Antibody Fv variants against a Streptomyces CdiI immunity protein domain

The binder covers a mostly helical surface toward the C-terminal end of a CdiI immunity protein domain-containing protein from Streptomyces. Aromatic and aliphatic side chains lie there among arginines and acidic residues.

Target sequence: MAVPHEDLVQMITDILSPKAAVRDRAADTTTDLTSSYSEEDVRVLVRALAAAAALESNQSALEAQLHAISEIDVTGLAHPDDFYYLRQINRETLPEQLEEYLRDLFEE

Starting Fv: VH: QVQLVQSGAEVKKPGASVKVSCKASGYTFTDYIMNWVRQAPGQGLEWMGEISPGFGDAYYDEKFQGRVTMTRDTSISTAYMELSRLRSDDTAVYYCARGKKTLYDALLYWGQGTTVTVSS VL: DIQMTQSPSFLSASVGDRVTITCRASQSISSYLAWYQQKPEKAPKRLIYKASSLESGVPSRFSGSGSGTEFTLTISSLQPEDFATYYCQQALRIPETFGQGTKLEIK

Modelled complex:
Amino acid sequence: MAVPHEDLVQMITDILSPKAAVRDRAADTTTDLTSSYSEEDVRVLVRALAAAAALESNQSALEAQLHAISEIDVTGLAHPDDFYYLRQINRETLPEQLEEYLRDLFEE
Amino acid sequence: QVQLVQSGAEVKKPGASVKVSCKASGYTFTDYIMNWVRQAPGQGLEWMGEISPGFGDAYYDEKFQGRVTMTRDTSISTAYMELSRLRSDDTAVYYCARGKKTLYDALLYWGQGTTVTVSS
Amino acid sequence: DIQMTQSPSFLSASVGDRVTITCRASQSISSYLAWYQQKPEKAPKRLIYKASSLESGVPSRFSGSGSGTEFTLTISSLQPEDFATYYCQQALRIPETFGQGTKLEIK
Repeated sequence: MAVPHEDLVQMITDILSPKAAVRDRAADTTTDLTSSYSEEDVRVLVRALAAAAALESNQSALEAQLHAISEIDVTGLAHPDDFYYLRQINRETLPEQLEEYLRDLFEE
Repeated sequence: QVQLVQSGAEVKKPGASVKVSCKASGYTFTDYIMNWVRQAPGQGLEWMGEISPGFGDAYYDEKFQGRVTMTRDTSISTAYMELSRLRSDDTAVYYCARGKKTLYDALLYWGQGTTVTVSS
Repeated sequence: DIQMTQSPSFLSASVGDRVTITCRASQSISSYLAWYQQKPEKAPKRLIYKASSLESGVPSRFSGSGSGTEFTLTISSLQPEDFATYYCQQALRIPETFGQGTKLEIK
């Protein structure tokens, strides 16, 4: 069952909010509905979260975004290209806890 | 089976441009980054850049910035690399290649290579 | 940019020898390193990914090790078909740079 379109638009808007606290909370909220997402919902949300994470300077928001991507990825509905903008994160300067999310996503 | 089939050999004069194509099959073209790598005669492998076929965004090694353009046509699952203002030291075999995964993966599937010769 | 330096540049060996090729990164690349074999007029063939994982169909005499900045490719008992040029490549950051190559020749 897909998430209503208006709700999805609001979720994406909040994921990309200019306010870090809103981005942090929006990322966490995406994990509450994972059983409800269609393939299209998953793809859009992962793309939005990855874009937000690529530009994120707030460590708490970044952790929430990476965690949300990891939780949503469990659905198996994301496509490989949906993660594209995570490449922009400089993994060498990440705290180990955050780097582990990227390691878990991209290692078999 | 993943296959990458490249356009044929090219002979160019200095100052010209060349556009090499890479037709993909056996997978969802828009799901994986396409890379371009070249190799001059008797020399090592040189990474040139990449393109996300889904987003259409490309990133180039600094030494090619301003001379290289990487594009794609998703309707025919084909990537392109165009190199302008050719010099004799651009003579090389040009490869398209992709990894098994999109990110943090080295190159697994390679095209057969396209020989570009730049001579006066 | 991350610079990748291979050693040696040339290696002469006999069938049955144990061969070791080294690759060093100018900064840590964790385990995001691959090894390739290339024969004349052919595209490179990936042998090893993630520093130590063997590609499907690659003979077990090939092994990779290392993490951080220093990596090795080992061929435990050289075969006639192993005479080729070998490259490393880092896959952590763009540009995904290659080492200069190691040419392995028959003694």

All structures and binding outcomes here are computed predictions, with no experimental measurement behind them. HC and LC mark the binder's heavy and light chains, and residues without a chain label belong to the target. Numbering is sequential along each chain.

In step 1, the starting design takes Y to K at HC position 104, and predicted binding is greatly reduced. This CDR-H3 tyrosine hydrogen bonds to the L86 backbone and rests against R91 and F106. The lysine variant cannot be placed reliably, but a positive charge probably suits neither the hydrophobic surface nor the arginine.

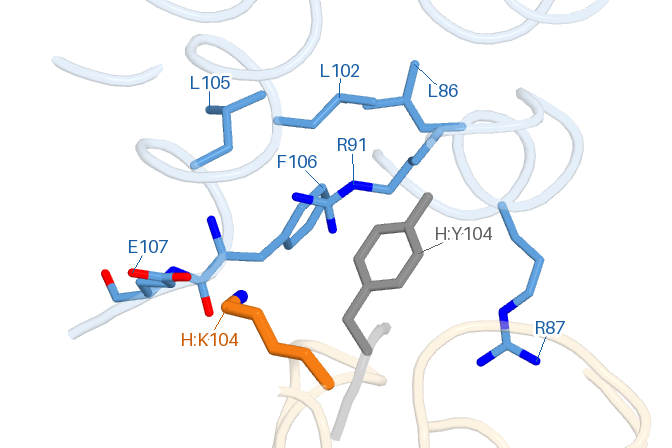
Y to K at HC position 104, overlaid on the earlier pose, with the old side chain gray, the new one orange and target residues including L86, R91 and F106 blue. Here and below, any dashes link polar atoms that lie close in one sampled model; only those that persist from model to model count as bonds in the text.

Step 2 pairs Y to G at HC position 32 with Y to F at HC position 104, and predicted binding is reduced. Glycine removes the ring that lies on P80, while phenylalanine lacks the hydroxyl for bonding to L86. The new pose is uncertain, and either edit could be responsible.

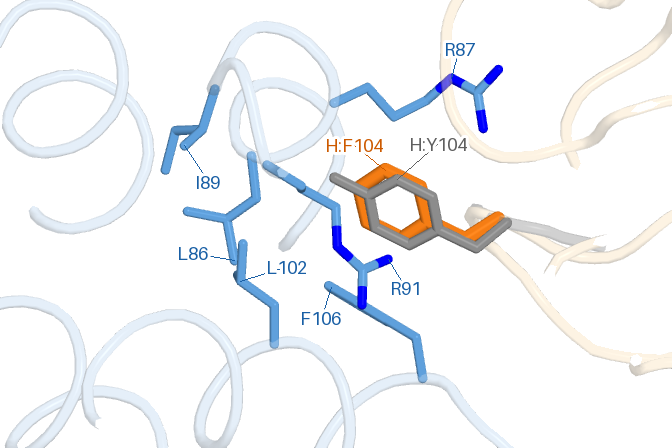
Y to F at HC position 104, near target L86, R91 and F106.

Step 3, Y to Q at LC position 32, sharply reduces predicted binding. The CDR-L1 tyrosine lies against R91 and hydrogen bonds to it and to E107. No dependable pose emerges for glutamine, which can form hydrogen bonds but may lack the necessary reach and flat face.

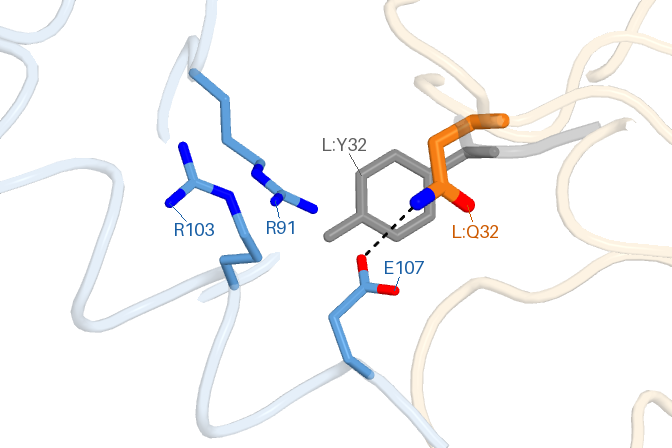
Y to Q at LC position 32, beside target R91 and E107.

With D to Q at HC position 31 in step 4, predicted binding is reduced. The CDR-H1 aspartate hydrogen bonds to H79, touches H79 and P80, and makes a backbone-to-backbone bond with D81. The variant's placement is too uncertain to show what glutamine disturbs.

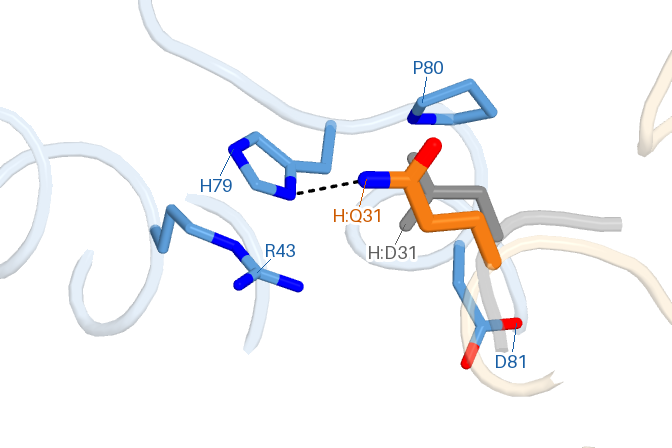
D to Q at HC position 31, with target H79, P80 and D81.

Step 5 makes Y to W at HC position 104, and predicted binding is improved. Tryptophan gives up the hydrogen bond to L86 but spreads across L86, R87, R91, L102 and F106, so the larger ring probably fills this site better. Elsewhere, HC E50 settles against R87 and LC S28 against E92, while LC R93 loses its salt bridge to E92. This variant replaces the start as the incumbent, the design on which further edits are made.

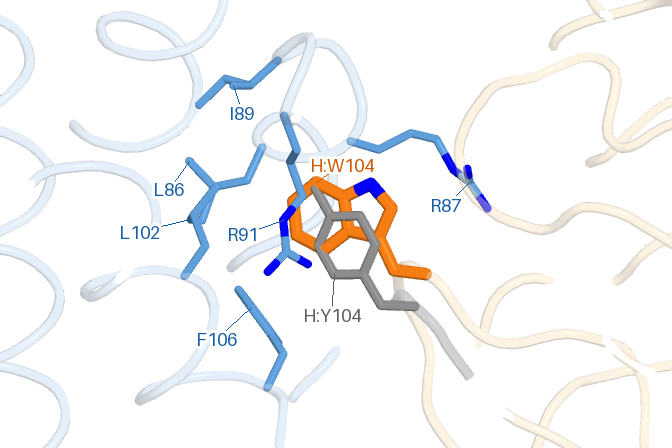
Y to W at HC position 104, among target L86, R87, R91, L102 and F106.

In step 6, G to H at HC position 54 leaves predicted binding greatly reduced. This CDR-H2 glycine hydrogen bonds to D81 through its backbone. A side chain might crowd that approach or distort the loop, though there is no trustworthy pose to check.

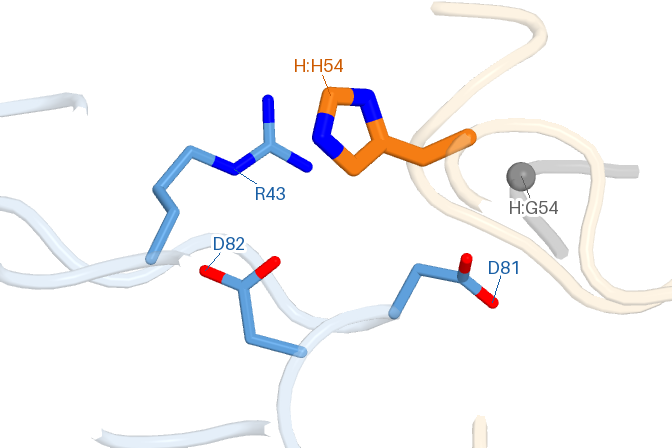
G to H at HC position 54, near target R43, D81 and D82.

Step 7, F to L at HC position 55, improves predicted binding. Leucine keeps the packing against R47, Y84 and Y85 and drops the contact with D81. It may fit more comfortably, but the contacts do not explain the gain: HC S52 loses its hydrogen bond to D81, and HC D31 now sits near that like charge. The leucine is carried forward.

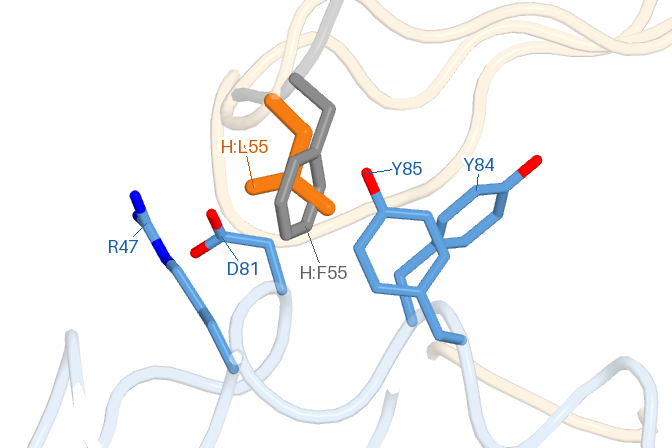
F to L at HC position 55, with target R47, D81, Y84 and Y85.

Step 8 combines L to M at HC position 55 with Y to L at LC position 32. Predicted binding is reduced. Methionine keeps the same packing partners and adds a backbone hydrogen bond to D81. LC L32, however, only grazes R91 and E107, where tyrosine makes hydrogen bonds, and LC K50 loses a salt bridge to E107. The LC edit looks the likelier cause, although it is not tested alone.

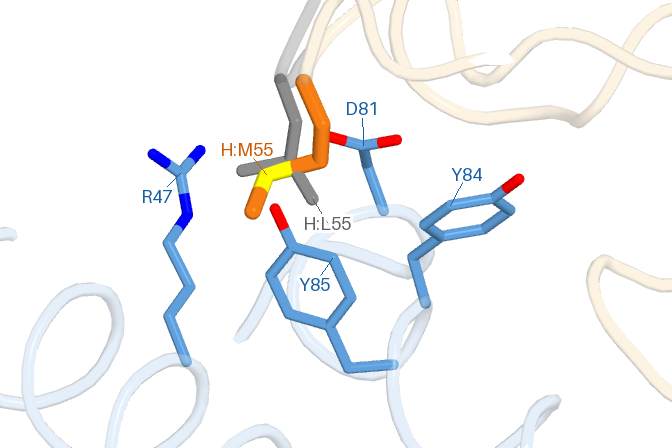
L to M at HC position 55, beside target R47, D81, Y84 and Y85.

After W to F at HC position 104 in step 9, predicted binding is reduced. Phenylalanine still meets R87, R91 and F106 but no longer reaches L86 or L102, which suggests that ring size matters here.

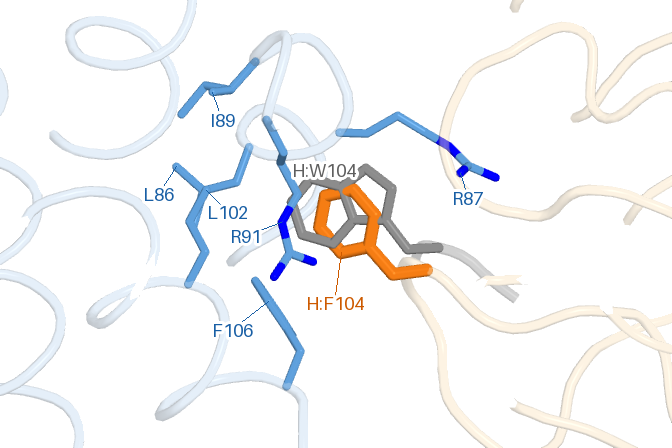
W to F at HC position 104, with target L86, R87, R91, L102 and F106.

Step 10 makes G to K at HC position 54 and W to T at HC position 104, and the reduction in predicted binding is large. The edits add bulk where glycine skims D81 and remove the ring spanning L86, R87, R91, L102 and F106. Both could hurt, and the model offers no reliable pose.

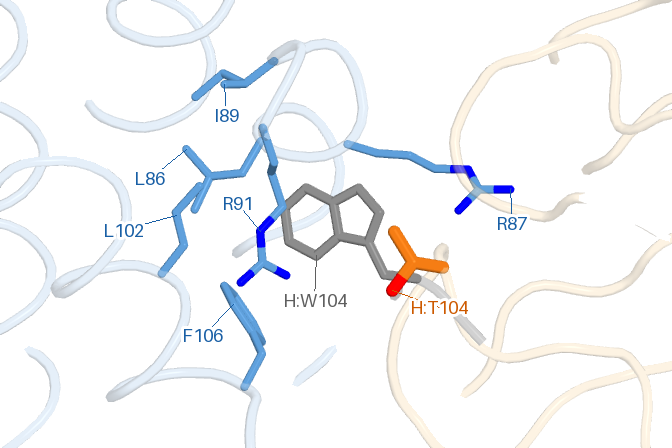
W to T at HC position 104, overlaid on the earlier pose near target L86, R91 and F106.

Step 11, S to G at LC position 28, leaves predicted binding essentially unchanged. Either residue only brushes E92, so there seems little to lose. LC R93 gains a hydrogen bond to N90 without evident benefit, and the incumbent keeps its serine.

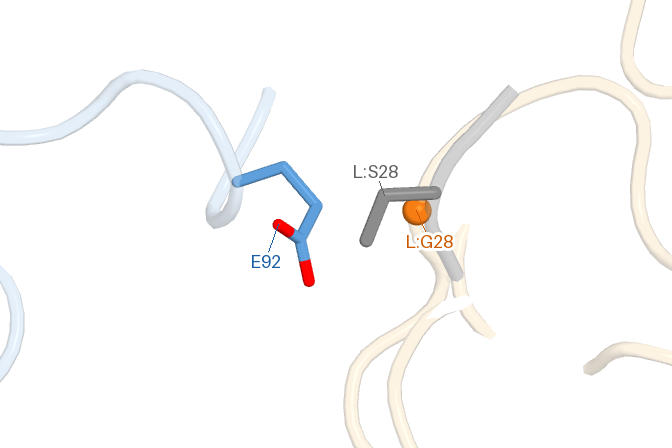
S to G at LC position 28, next to target E92.

Step 12 makes A to Y at LC position 91, and predicted binding is improved. Alanine has no consistent target contact, whereas tyrosine hydrogen bonds to R87 through its backbone, so the ring may act indirectly by positioning CDR-L3. HC K101 also trades packing against E108 for a salt bridge to E107, and HC W104 loses touch with L102. The edit joins the incumbent.

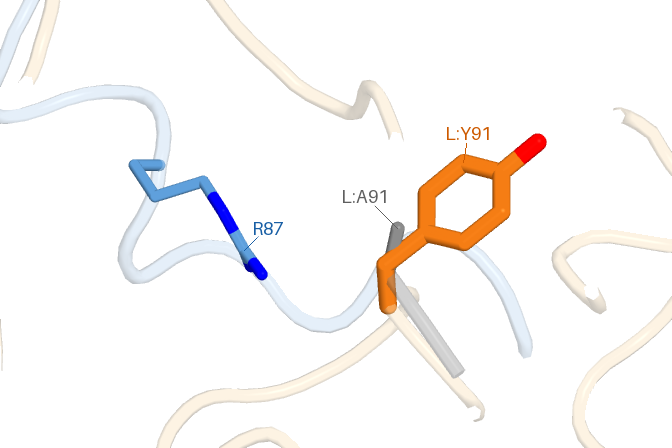
A to Y at LC position 91, beside target R87.

With L to G at HC position 55 in step 13, predicted binding is sharply reduced. Glycine makes a backbone hydrogen bond to D81 but gives up the packing against R47, Y84 and Y85. New contacts with Y84 from HC E50 and HC D57 apparently cannot replace a hydrophobic side chain.

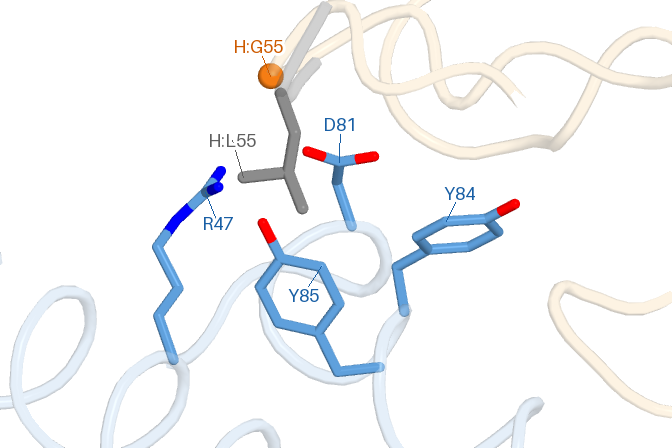
L to G at HC position 55, near target R47, D81, Y84 and Y85.

Step 14 is D to E at HC position 57, and predicted binding is about the same. Both acids touch Y85 and hydrogen bond to it, which may make them interchangeable. Glutamate also reaches Y84, while HC K101 loses its bridge to E107. The aspartate stays.

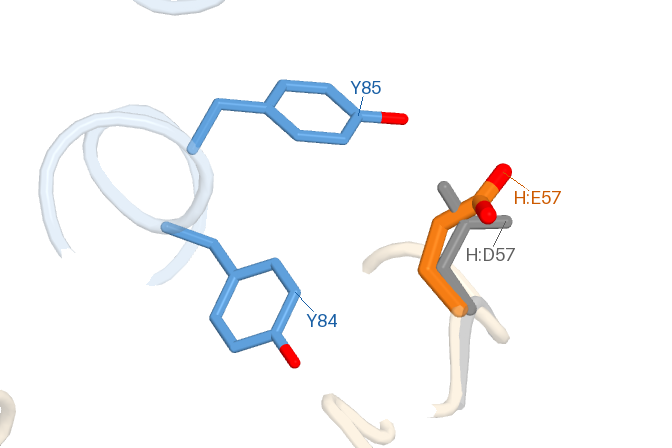
D to E at HC position 57, with target Y84 and Y85.

In step 15, E to Y at LC position 96 reduces predicted binding. A salt bridge to R87 becomes a hydrogen bond, and LC Y91 and LC L92 lose their backbone bonds to that arginine. HC E50 picks up a bridge to R87, so the cost may lie in how the arginine is held against CDR-L3.

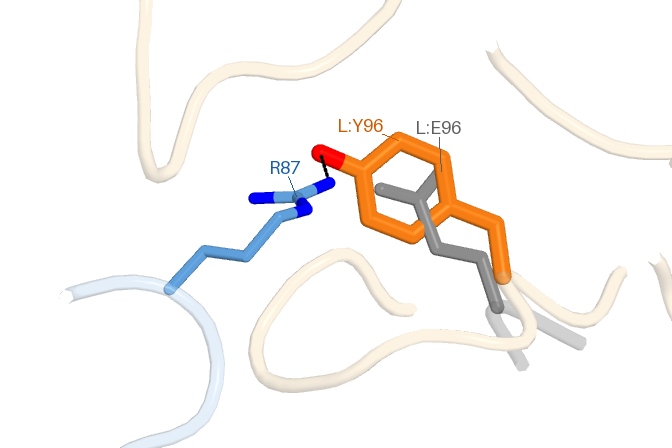
E to Y at LC position 96, next to target R87.

Step 16 pairs D to Y at HC position 31 with Y to F at LC position 32. Predicted binding is improved. HC Y31 keeps the contact with P80, adds H79 and removes the negative charge near D81. LC F32 lies against R91 instead of hydrogen bonding to it, and LC L92 also meets R91. Less repulsion and better packing are both plausible, but neither edit is isolated. Both are kept.

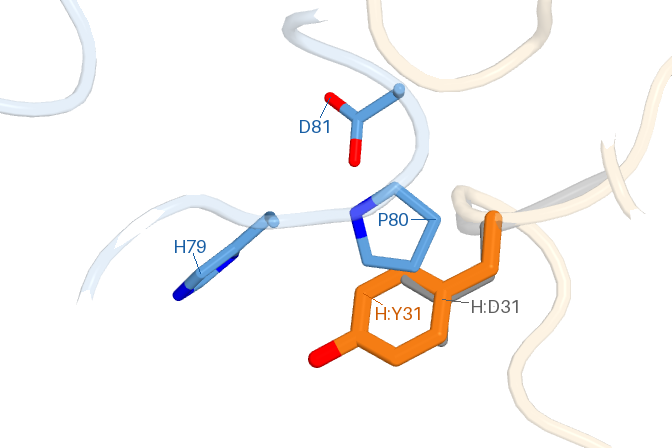
D to Y at HC position 31, beside target H79, P80 and D81.

Step 17 combines W to D at HC position 104 with R to L at LC position 93, and predicted binding is greatly reduced. Aspartate forfeits the packing against L86, R87, R91 and F106 and sits near the similarly charged E108. The CDR-L3 backbone bonds to R87 also disappear. LC L93 touches N90 as the arginine does, so the HC edit is the stronger suspect.

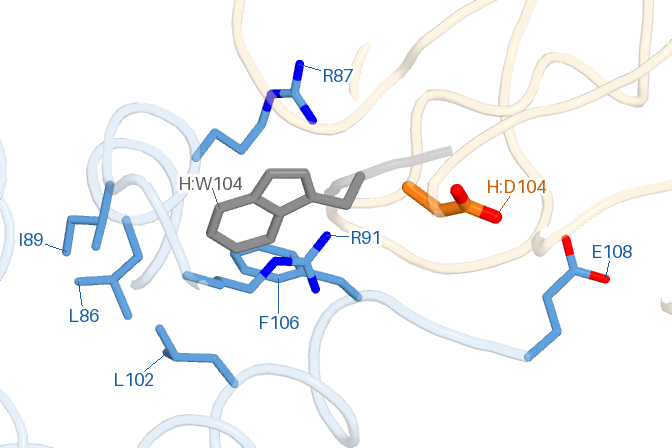
W to D at HC position 104, with target L86, R87, R91, F106 and E108.

The best design overall is the incumbent from step 16, with a confidently modelled interface and predicted binding greatly improved over the start. It carries HC Y31, HC L55, HC W104, LC F32 and LC Y91.

Its sequence: VH: QVQLVQSGAEVKKPGASVKVSCKASGYTFTYYIMNWVRQAPGQGLEWMGEISPGLGDAYYDEKFQGRVTMTRDTSISTAYMELSRLRSDDTAVYYCARGKKTLWDALLYWGQGTTVTVSS VL: DIQMTQSPSFLSASVGDRVTITCRASQSISSFLAWYQQKPEKAPKRLIYKASSLESGVPSRFSGSGSGTEFTLTISSLQPEDFATYYCQQYLRIPETFGQGTKLEIK

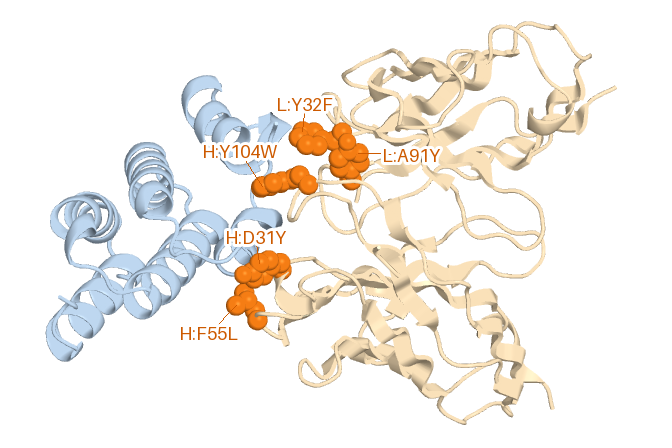
The whole final complex, with the target pale blue, the binder pale orange and side chains that differ from the start as orange spheres.

Against this target, the predictions favor a large aromatic at HC position 104, tryptophan above the others tried, to cover L86, R87, R91 and F106 alongside HC L103. They favor a hydrophobic side chain such as leucine at HC position 55, over Y84 and Y85, with glycine at HC position 54 and either acid at HC position 57. R87 is best served by glutamate at LC position 96 and tyrosine at LC position 91. Aromatic rings suit LC position 32, against R91, and HC position 31, against H79 and P80, though the latter rests on a paired edit. The choices to avoid are small or charged residues at HC position 104, bulk at HC position 54, glycine at HC position 55, and removal of the ring at LC position 32 or the acid at LC position 96.